Scientist: A phenylalanine on a helix of our target, a GyrI-like domain-containing protein from the Terrabacteria group, lies among several hydrophobic side chains of the starting nanobody. Both chains are numbered sequentially, without antibody numbering.

The target is: MEFGEANVEVKSIPEMYVAYLRHIGPYAGDTALFARLFGQLFSWAGPRGLLGPDTKVVSIYQDDPGITDEERLRVDAAITVPVGTPAEGEIGTRTVPAGTYAVGHFEILPHQYSEIWQTMMGQWLPESGYQCSDGPCLEVYLNKAGDDPESTHIVELCIPVKPL

The starting nanobody is: DVQLVESGGGVVQPGGSLRLSCVASGYLYWAWIIGWYRQAPGKEREKVAHITLFLDITYADSAKGRFTISRDESKNTVYLQMNSLRPEDTAAYYCRAIIFIDREDYWGQGTLVTVSS

Backbone model:
Amino acid sequence: MEFGEANVEVKSIPEMYVAYLRHIGPYAGDTALFARLFGQLFSWAGPRGLLGPDTKVVSIYQDDPGITDEERLRVDAAITVPVGTPAEGEIGTRTVPAGTYAVGHFEILPHQYSEIWQTMMGQWLPESGYQCSDGPCLEVYLNKAGDDPESTHIVELCIPVKPL
Amino acid sequence: DVQLVESGGGVVQPGGSLRLSCVASGYLYWAWIIGWYRQAPGKEREKVAHITLFLDITYADSAKGRFTISRDESKNTVYLQMNSLRPEDTAAYYCRAIIFIDREDYWGQGTLVTVSS
């Protein structure tokens, strides 16, 4: 398979309360960065009983890399947590508001993340009848046990949208 | 220092049982996936079982019905209970932690399992 094919649906996503770690600066292709951020987040959340079957694991992209200088780009590594979970040290908490998103479901090889974002933004969106709205993009990780490092990753890409 | 330390290997007769333990440094215990792999002499390393932080579990076909993976938070330990052992289960067994789904993995040094009469 040369490329993943998106199954894209426009839908409302309910608000989420998240615990997160923010990185400011370049992140593209820096897989060690994401592992460190999520590893720190999981090692904080686990002993506190905050990880469960309903926990969502999400990267939140705050800025458009086509507009914002690379050194000012913000990405949050995040997990959903119960409302009222306190912030602690570098780990912040906040509400991600409900919104309308184009949600693309992809099953990809580990090196194809850039490709699926290009598919959503460069191929699907221009033909969709929608435009980007304000708000961050989301990358939701849906992998289940049994995924080998060389096997497929199951992800949803979420772009906030409004009608043209 | 972060590390994975396996134990519980040994020599056992066909049909016997062993329980392997993988003690993970605190950071590694909370990896996205912890799993067991094995490598028989002259063969490639192969997956045996995975368990996620969210308790989703997968087994290789060769392990289904005979092996059980589990986690014990109080001991930062992941276990592989191996029952109905066969000579073809003879291998070095390795614990692996995958910190995040597509990045950073750590391997233990391995523990030897020999199934022979």
């Amino acid at each position: 398979m040369e490329f993943g094919e998106a199954n894209v649906e426009v839908k409302s996503i309910p608000e989420m309360y998240v615990a997160y770690l923010r990185h400011i600066g370049p992140y593209a292709g820096d897989t060690a960065l994401f592992a460190r951020l999520f590893g720190q987040l999981f090692s904080w959340a686990g002993p506190r009983g905050l990880l469960g079957p309903d926990t969502k694991v999400v990267s939140i992209y705050q800025d458009d890399p086509g507009i914002t200088d690379e050194e000012r780009l913000r990405v949050d590594a995040a997990i959903t947590v119960p409302v009222g979970t306190p912030a602690e040290g570098e780990i912040g908490t906040r509400t991600v508001p409900a919104g309308t998103y184009a949600v693309g479901h992809f099953e990809i090889l580990p090196h194809q993340y850039s490709e699926i974002w290009q598919t959503m933004m460069g191929q699907w969106l221009p033909e969709s009848g929608y435009q980007c709205s304000d708000g961050p993009c989301l990358e939701v990780y849906l992998n289940k046990a049994g995924d080998d490092p060389e096997s497929t990753h199951i992800v949803e890409l979420c772009i906030p949208v409004k009608p043209l | 220092d972060v590390q994975l330390v396996e134990s519980g290997g040994g020599v056992v007769q066909p049909g016997g049982s062993l329980r392997l333990s993988c003690v993970a440094s605190g950071y590694l215990y909370w990896a996205w996936i912890i799993g067991w792999y094995r490598q028989a002499p002259g063969k490639e390393r192969e997956k045996v079982a995975h368990i996620t932080l969210f308790l989703d579990i997968t087994y290789a076909d060769s392990a289904k019905g005979r092996f059980t993976i589990s986690r014990d938070e109080s001991k930062n330990t992941v276990y592989l209970q191996m029952n109905s052992l066969r000579p073809e289960d003879t291998a070095a067994y390795y614990c692996r932690a995958i910190i995040f789904i597509d990045r950073e993995d750590y391997w233990g040094q391995g523990t030897l399992v020999t199934v022979s009469s």

Colleague: That residue is the target's Phe42. Every complex we discuss is modelled, and every outcome is a prediction rather than a measurement.

Scientist: The first step is Trp32Leu in the binder's CDR1, where the tryptophan rests against target Phe42 and Val57.

Colleague: It ranks far lower than the start, with no reliable pose. Leucine keeps the hydrophobic character but probably cannot replace the broad indole ring.

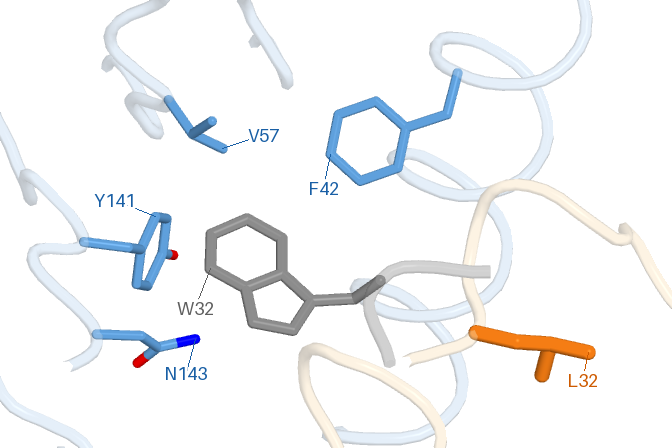
Trp32Leu near target Phe42, Val57 and Tyr141, with the old side chain gray, the new one orange and target residues blue. Here and below, any dashes link polar atoms that lie close in one sampled model; a bond that most other predictions lack is treated as absent in the text.

Scientist: What about Trp30Tyr/Ile57His/Phe100Tyr? Trp30 covers target Phe42, Ser43, Gly46 and Pro47, and the binder's Ile57 has no steady partner. Phe100, in CDR3, meets target Phe34, Ala35, Phe38, Phe42 and Tyr141.

Colleague: Predicted binding is much weaker, and the placement is uncertain. A hydroxyl could be costly in Phe100's aromatic surroundings, though any of the three mutations might be responsible.

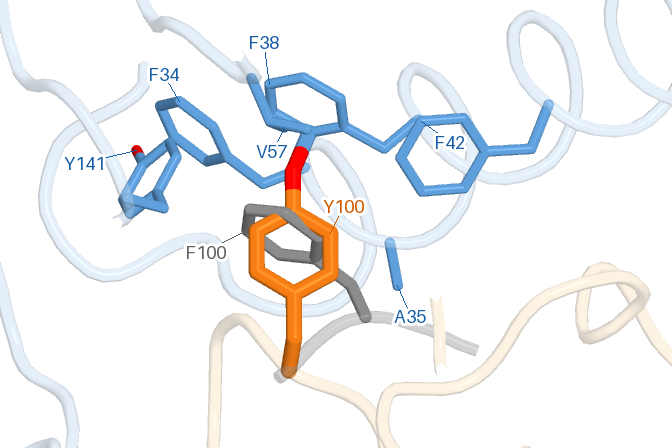
Phe100Tyr with target Phe34, Phe38, Phe42 and Tyr141.

Scientist: And Asp102Ser/Arg103Gly? Asp102 touches target His153, while Arg103 hydrogen-bonds to target Thr31.

Colleague: The pair ranks below the start. Ser102 only grazes target Thr31 and Ala35, and Gly103 has no steady contact. Binder Phe100 and Ile101 gain hydrophobic contacts, but Lys47 loses its hydrogen bond to the target's Gly146 backbone. The losses may outweigh the gains.

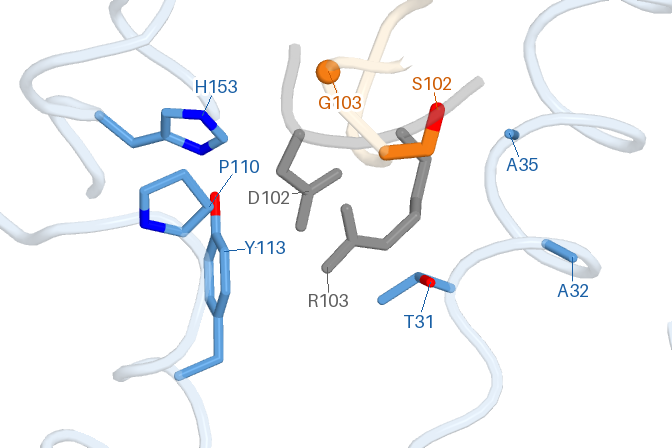
Asp102Ser/Arg103Gly with target Thr31, Ala35 and His153.

Scientist: Tyr27 lies against target Gly39. How does Tyr27Leu fare?

Colleague: It is predicted to be harmful. Leucine still reaches Gly39, but the pose shifts, and binder Trp32 loses target Val57. A flat ring may suit the helix surface that glycine leaves exposed.

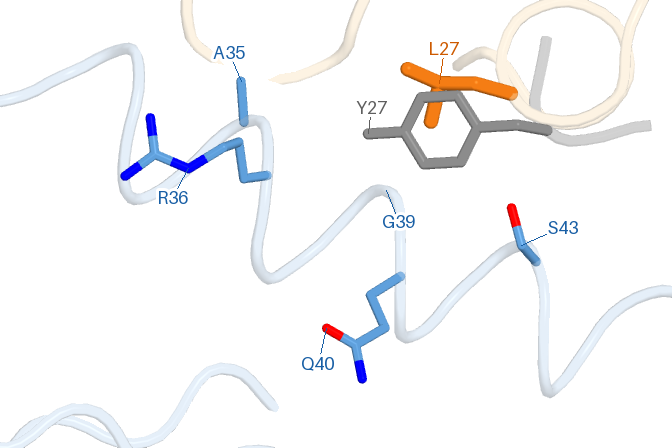
Tyr27Leu beside target Gly39 and Ser43.

Scientist: Take Trp30Leu/Asp56Trp/Arg96Phe. Trp30 covers the target's Phe42 helix, Asp56 brushes target Lys144 and Ala145, and Arg96 contacts target Pro149.

Colleague: That ranks much lower, and no dependable pose emerges. It shrinks a broad contact and swaps two charges for bulky rings, so the cause cannot be singled out.

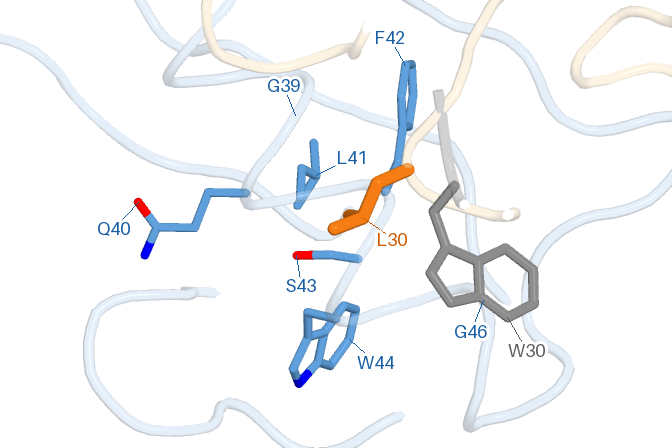
Trp30Leu laid onto the earlier design's pose, near target Phe42, Ser43 and Gly46.

Scientist: Then Tyr27Trp/Thr52Pro? Tyr27 meets target Gly39, and Thr52 in CDR2 meets target Ala145.

Colleague: Predicted binding is far weaker, without a trustworthy pose. Proline could distort CDR2, or tryptophan could be too large beside the helix.

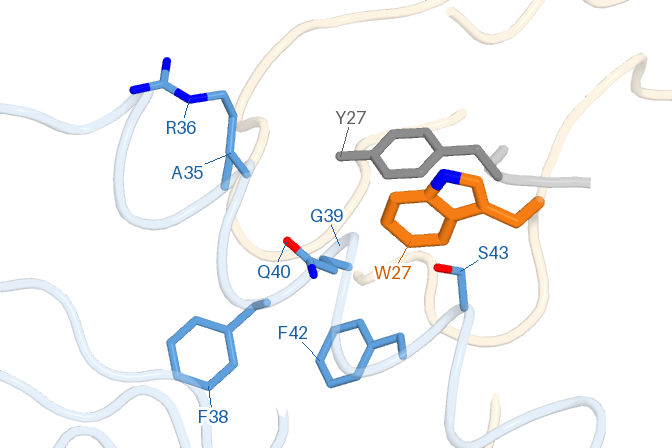
Tyr27Trp laid onto the earlier design's pose, near target Ala35, Gly39 and Ser43.

Scientist: Ile99Leu exchanges one isomer for another at a contact with target Ala35.

Colleague: It ranks lower. Leu99 has no steady contact, the pose moves, and binder Trp30 and Trp32 both leave target Phe42. Isoleucine's branch near the backbone may help position CDR3.

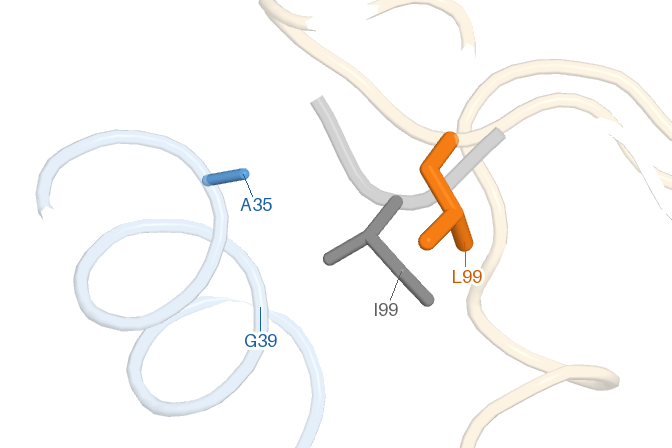
Ile99Leu with target Ala35 and Gly39.

Scientist: What does Tyr27Val do at the contact with target Gly39?

Colleague: It is predicted to be very harmful, leaving the pose unresolved. Both aliphatic replacements trail tyrosine, the shorter one by more, which suggests that reach matters here.

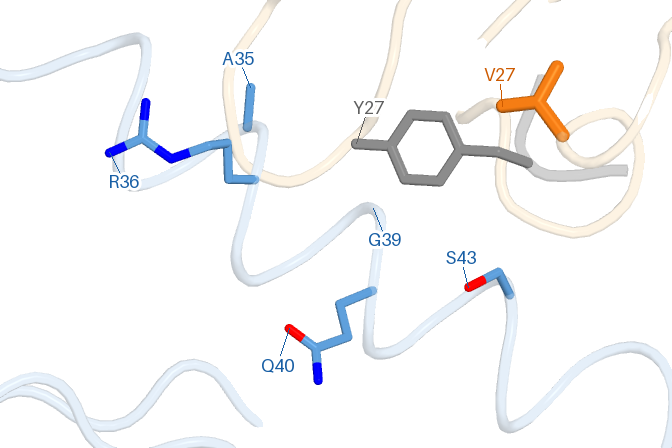
Tyr27Val laid onto the earlier design's pose, near target Gly39 and Ser43.

Scientist: Consider Phe54Gln/Thr58Asn/Arg96Leu. Phe54 sits on target Leu51, Thr55 and Val57, Thr58 hydrogen-bonds to the target's Gly146 backbone, and Arg96 touches target Pro149.

Colleague: It ranks far lower, with no credible placement, so the start remains the running best. Polar glutamine seems ill suited to that largely hydrophobic patch, but it is not tested alone.

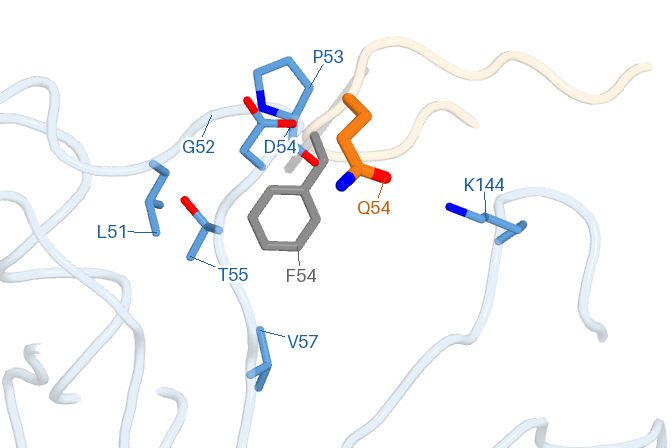
Phe54Gln laid onto the earlier design's pose, near target Leu51, Thr55 and Val57.

Scientist: How about Leu53Ile/Arg103Gly? Leu53 contacts target Phe42 and Leu51, and Arg103 has its hydrogen bond to target Thr31.

Colleague: Predicted binding is stronger, and this becomes the running best. Ile53 keeps both partners, while Gly103 only skims target Thr31 and Ala35. Binder Trp32 gains target Tyr141, and Ile101 gains target Pro149. Isoleucine may fit better, or glycine may let CDR3 settle. Arg103Gly also belongs to the lower-ranking pair with Asp102Ser, so its companions seem to matter.

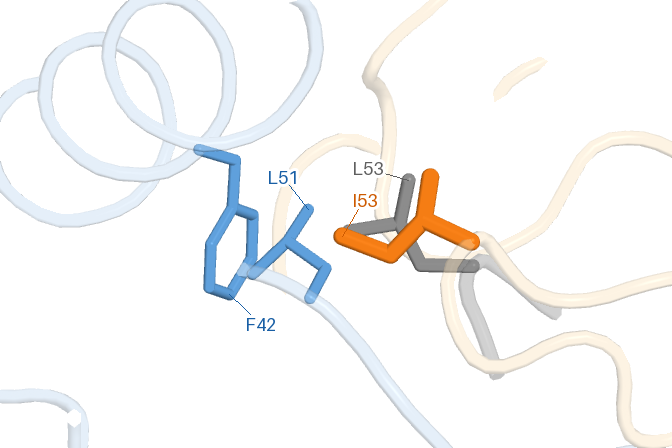
Leu53Ile with target Phe42 and Leu51.

Scientist: On that design, what about Ile98Thr/Ile101Phe/Asp102Ser? Ile98 grazes target Pro149, and Asp102 touches target Thr31 and His153. Ile101 contacts target Tyr141, Asn143, Pro149 and His153, with a backbone hydrogen bond to His153.

Colleague: The trio ranks higher and is carried forward. Phe101 keeps that bond and spans target Thr31, Phe34, Ala35, Tyr113, Tyr141 and His153, while Thr98 and Ser102 make little or no contact. The pose shifts: binder Trp32 leaves target Phe42, Val57 and Tyr141 for Lys144 and Gly146, hydrogen-bonding to the Lys144 backbone. A ring filling an aromatic pocket is a plausible explanation, though the credit belongs to the set.

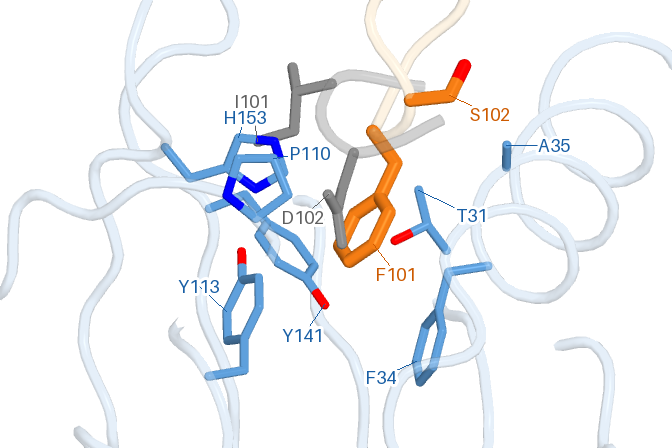
Ile101Phe/Asp102Ser with target Phe34, Tyr113, Tyr141 and His153.

Scientist: Now Trp30Tyr/Trp32Tyr/Thr52Asn. Trp30 covers target Ser43, Gly46 and Pro47, Trp32 has its hold on target Lys144 and Gly146, and Thr52 touches target Ala145.

Colleague: It falls far below the running best. Tyr30 keeps those partners and adds target Phe42, but Tyr32 has only a hydrogen bond to the target's Asn143 backbone, and Asn52 scarcely reaches Lys144. Binder His50 also loses its bond to the target's Ala145 backbone. A looser grip on that loop may explain the drop.

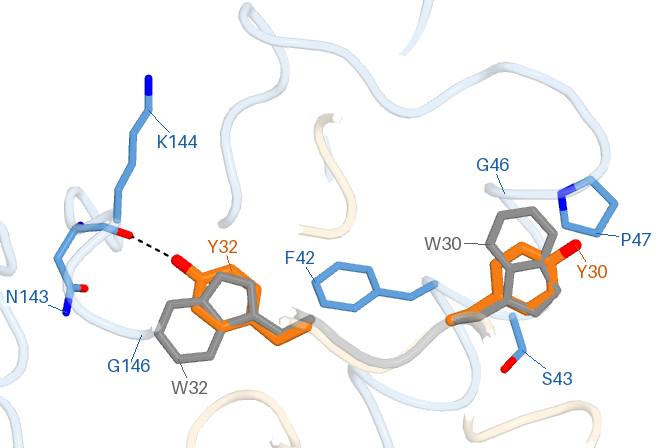
Trp30Tyr/Trp32Tyr with target Phe42, Pro47, Asn143 and Lys144.

Scientist: Tyr29Phe removes a hydroxyl from a residue with no steady target contact.

Colleague: It is predicted to be helpful and joins the running best. Phe29 has no steady contact either, yet binder Trp30 gains target Leu51, and salt bridges form from binder Asp56 to target Lys144 and from binder Arg96 to target Glu150. The effect is presumably indirect, perhaps through the shape of CDR1.

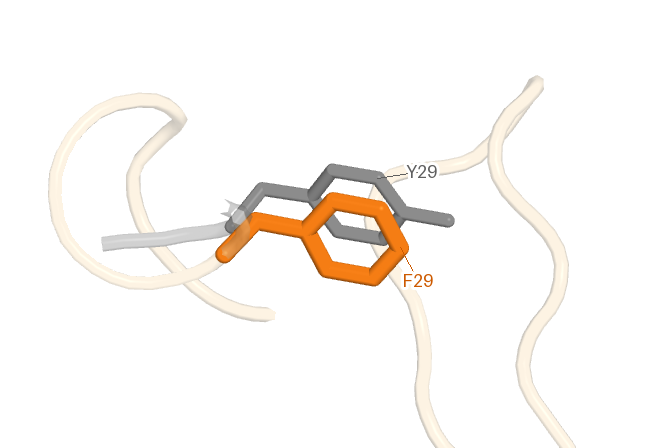
Tyr29Phe, with no target residue close enough to be drawn.

Scientist: And Asp56Val? The aspartate pairs with target Lys144 and touches Ala145.

Colleague: Predicted binding is much weaker. Valine touches both residues but cannot form a salt bridge. Binder Trp32 also loses its bond to the Lys144 backbone and returns to target Phe42 and Val57. The charge pair probably helps anchor the loop.

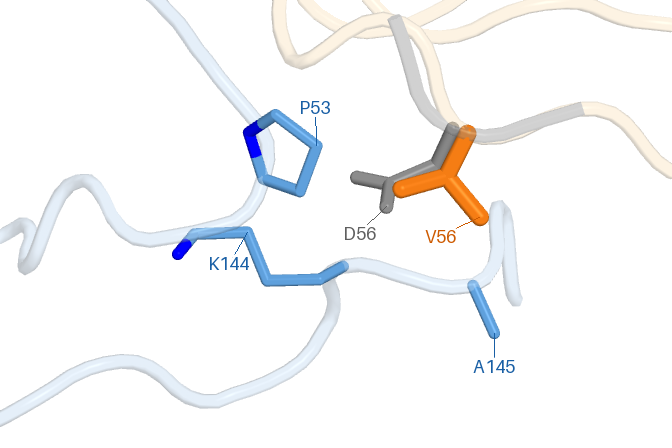
Asp56Val with target Lys144 and Ala145.

Scientist: What of His50Val/Asp56Met? His50 hydrogen-bonds to the target's Ala145 backbone and contacts Gly146, while Asp56 has its salt bridge to target Lys144.

Colleague: This ranks lower. Val50 hardly reaches Gly146, Met56 lies against Lys144 with no charge to offer, and binder Trp32 again leaves the loop. The drop is smaller than with Asp56Val, perhaps because methionine is more flexible, although the second mutation clouds the comparison.

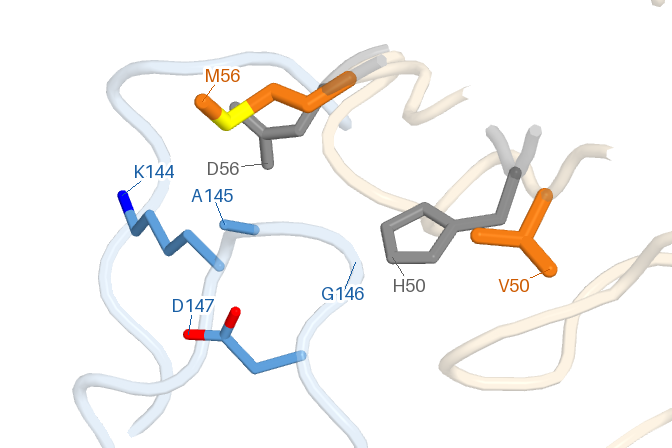
His50Val/Asp56Met with target Lys144, Ala145 and Gly146.

Scientist: Then there is Thr52Ser/Ile53Val/Thr58Tyr. Thr52 touches target Ala145, Ile53 contacts target Phe42 and Leu51, and Thr58 now hydrogen-bonds to target Asp147.

Colleague: The set is predicted to be harmful. Val53 keeps both partners, but Ser52 and Tyr58 have no steady contact, and binder Trp32 loses target Lys144. The two threonines may fit this loop better than their smaller and larger replacements.

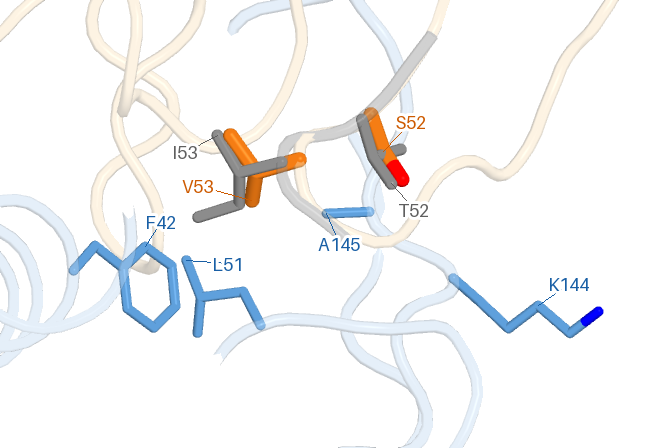
Thr52Ser/Ile53Val with target Phe42, Leu51 and Ala145.

Scientist: Which design comes out best overall?

Colleague: The one carrying Tyr29Phe/Leu53Ile/Ile98Thr/Ile101Phe/Asp102Ser/Arg103Gly. It ranks far above the start, and its interface is modelled with confidence.

Its sequence is: DVQLVESGGGVVQPGGSLRLSCVASGYLFWAWIIGWYRQAPGKEREKVAHITIFLDITYADSAKGRFTISRDESKNTVYLQMNSLRPEDTAAYYCRATIFFSGEDYWGQGTLVTVSS

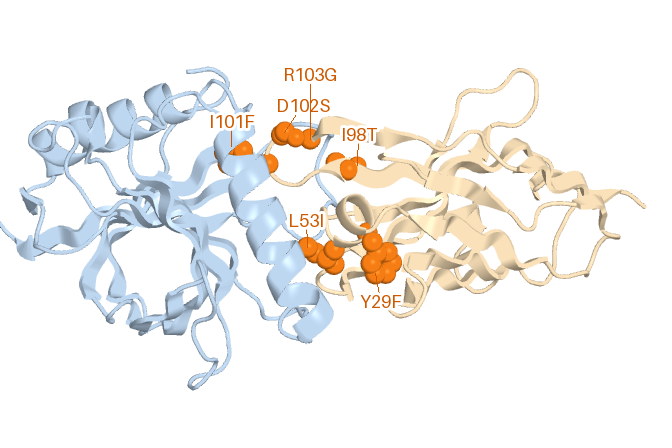
The whole final complex, with the target pale blue, the binder pale orange and side chains that differ from the start as orange spheres.

Scientist: So what does this target want from a binder?

Colleague: The predictions favor broad hydrophobic coverage beside a precisely held loop. Binder Phe100 meets target Phe38, Phe42, Val57 and Tyr141, while Phe101 sits among target Phe34, Tyr113, Tyr141 and His153. Binder Ile53 and Phe54 cover target Phe42 and Leu51, and Trp30 lies along the helix by target Gly46 and Pro47.

At the target's loop, they favor side chains that supply hydrogen bonds or complementary charges. Binder Trp32 and His50 bond to the backbone of target Lys144 and Ala145, and Thr58 bonds to target Asp147. Binder Asp56 pairs with target Lys144, and Arg96 with target Glu150.

Single mutations argue for phenylalanine at binder position 29, and against leucine at 32 or 99, leucine or valine at 27, and valine in place of the charge at 56. Making Phe54 or Phe100 more polar, or shrinking Trp30, also looks unfavorable, though that evidence comes only from combined mutations.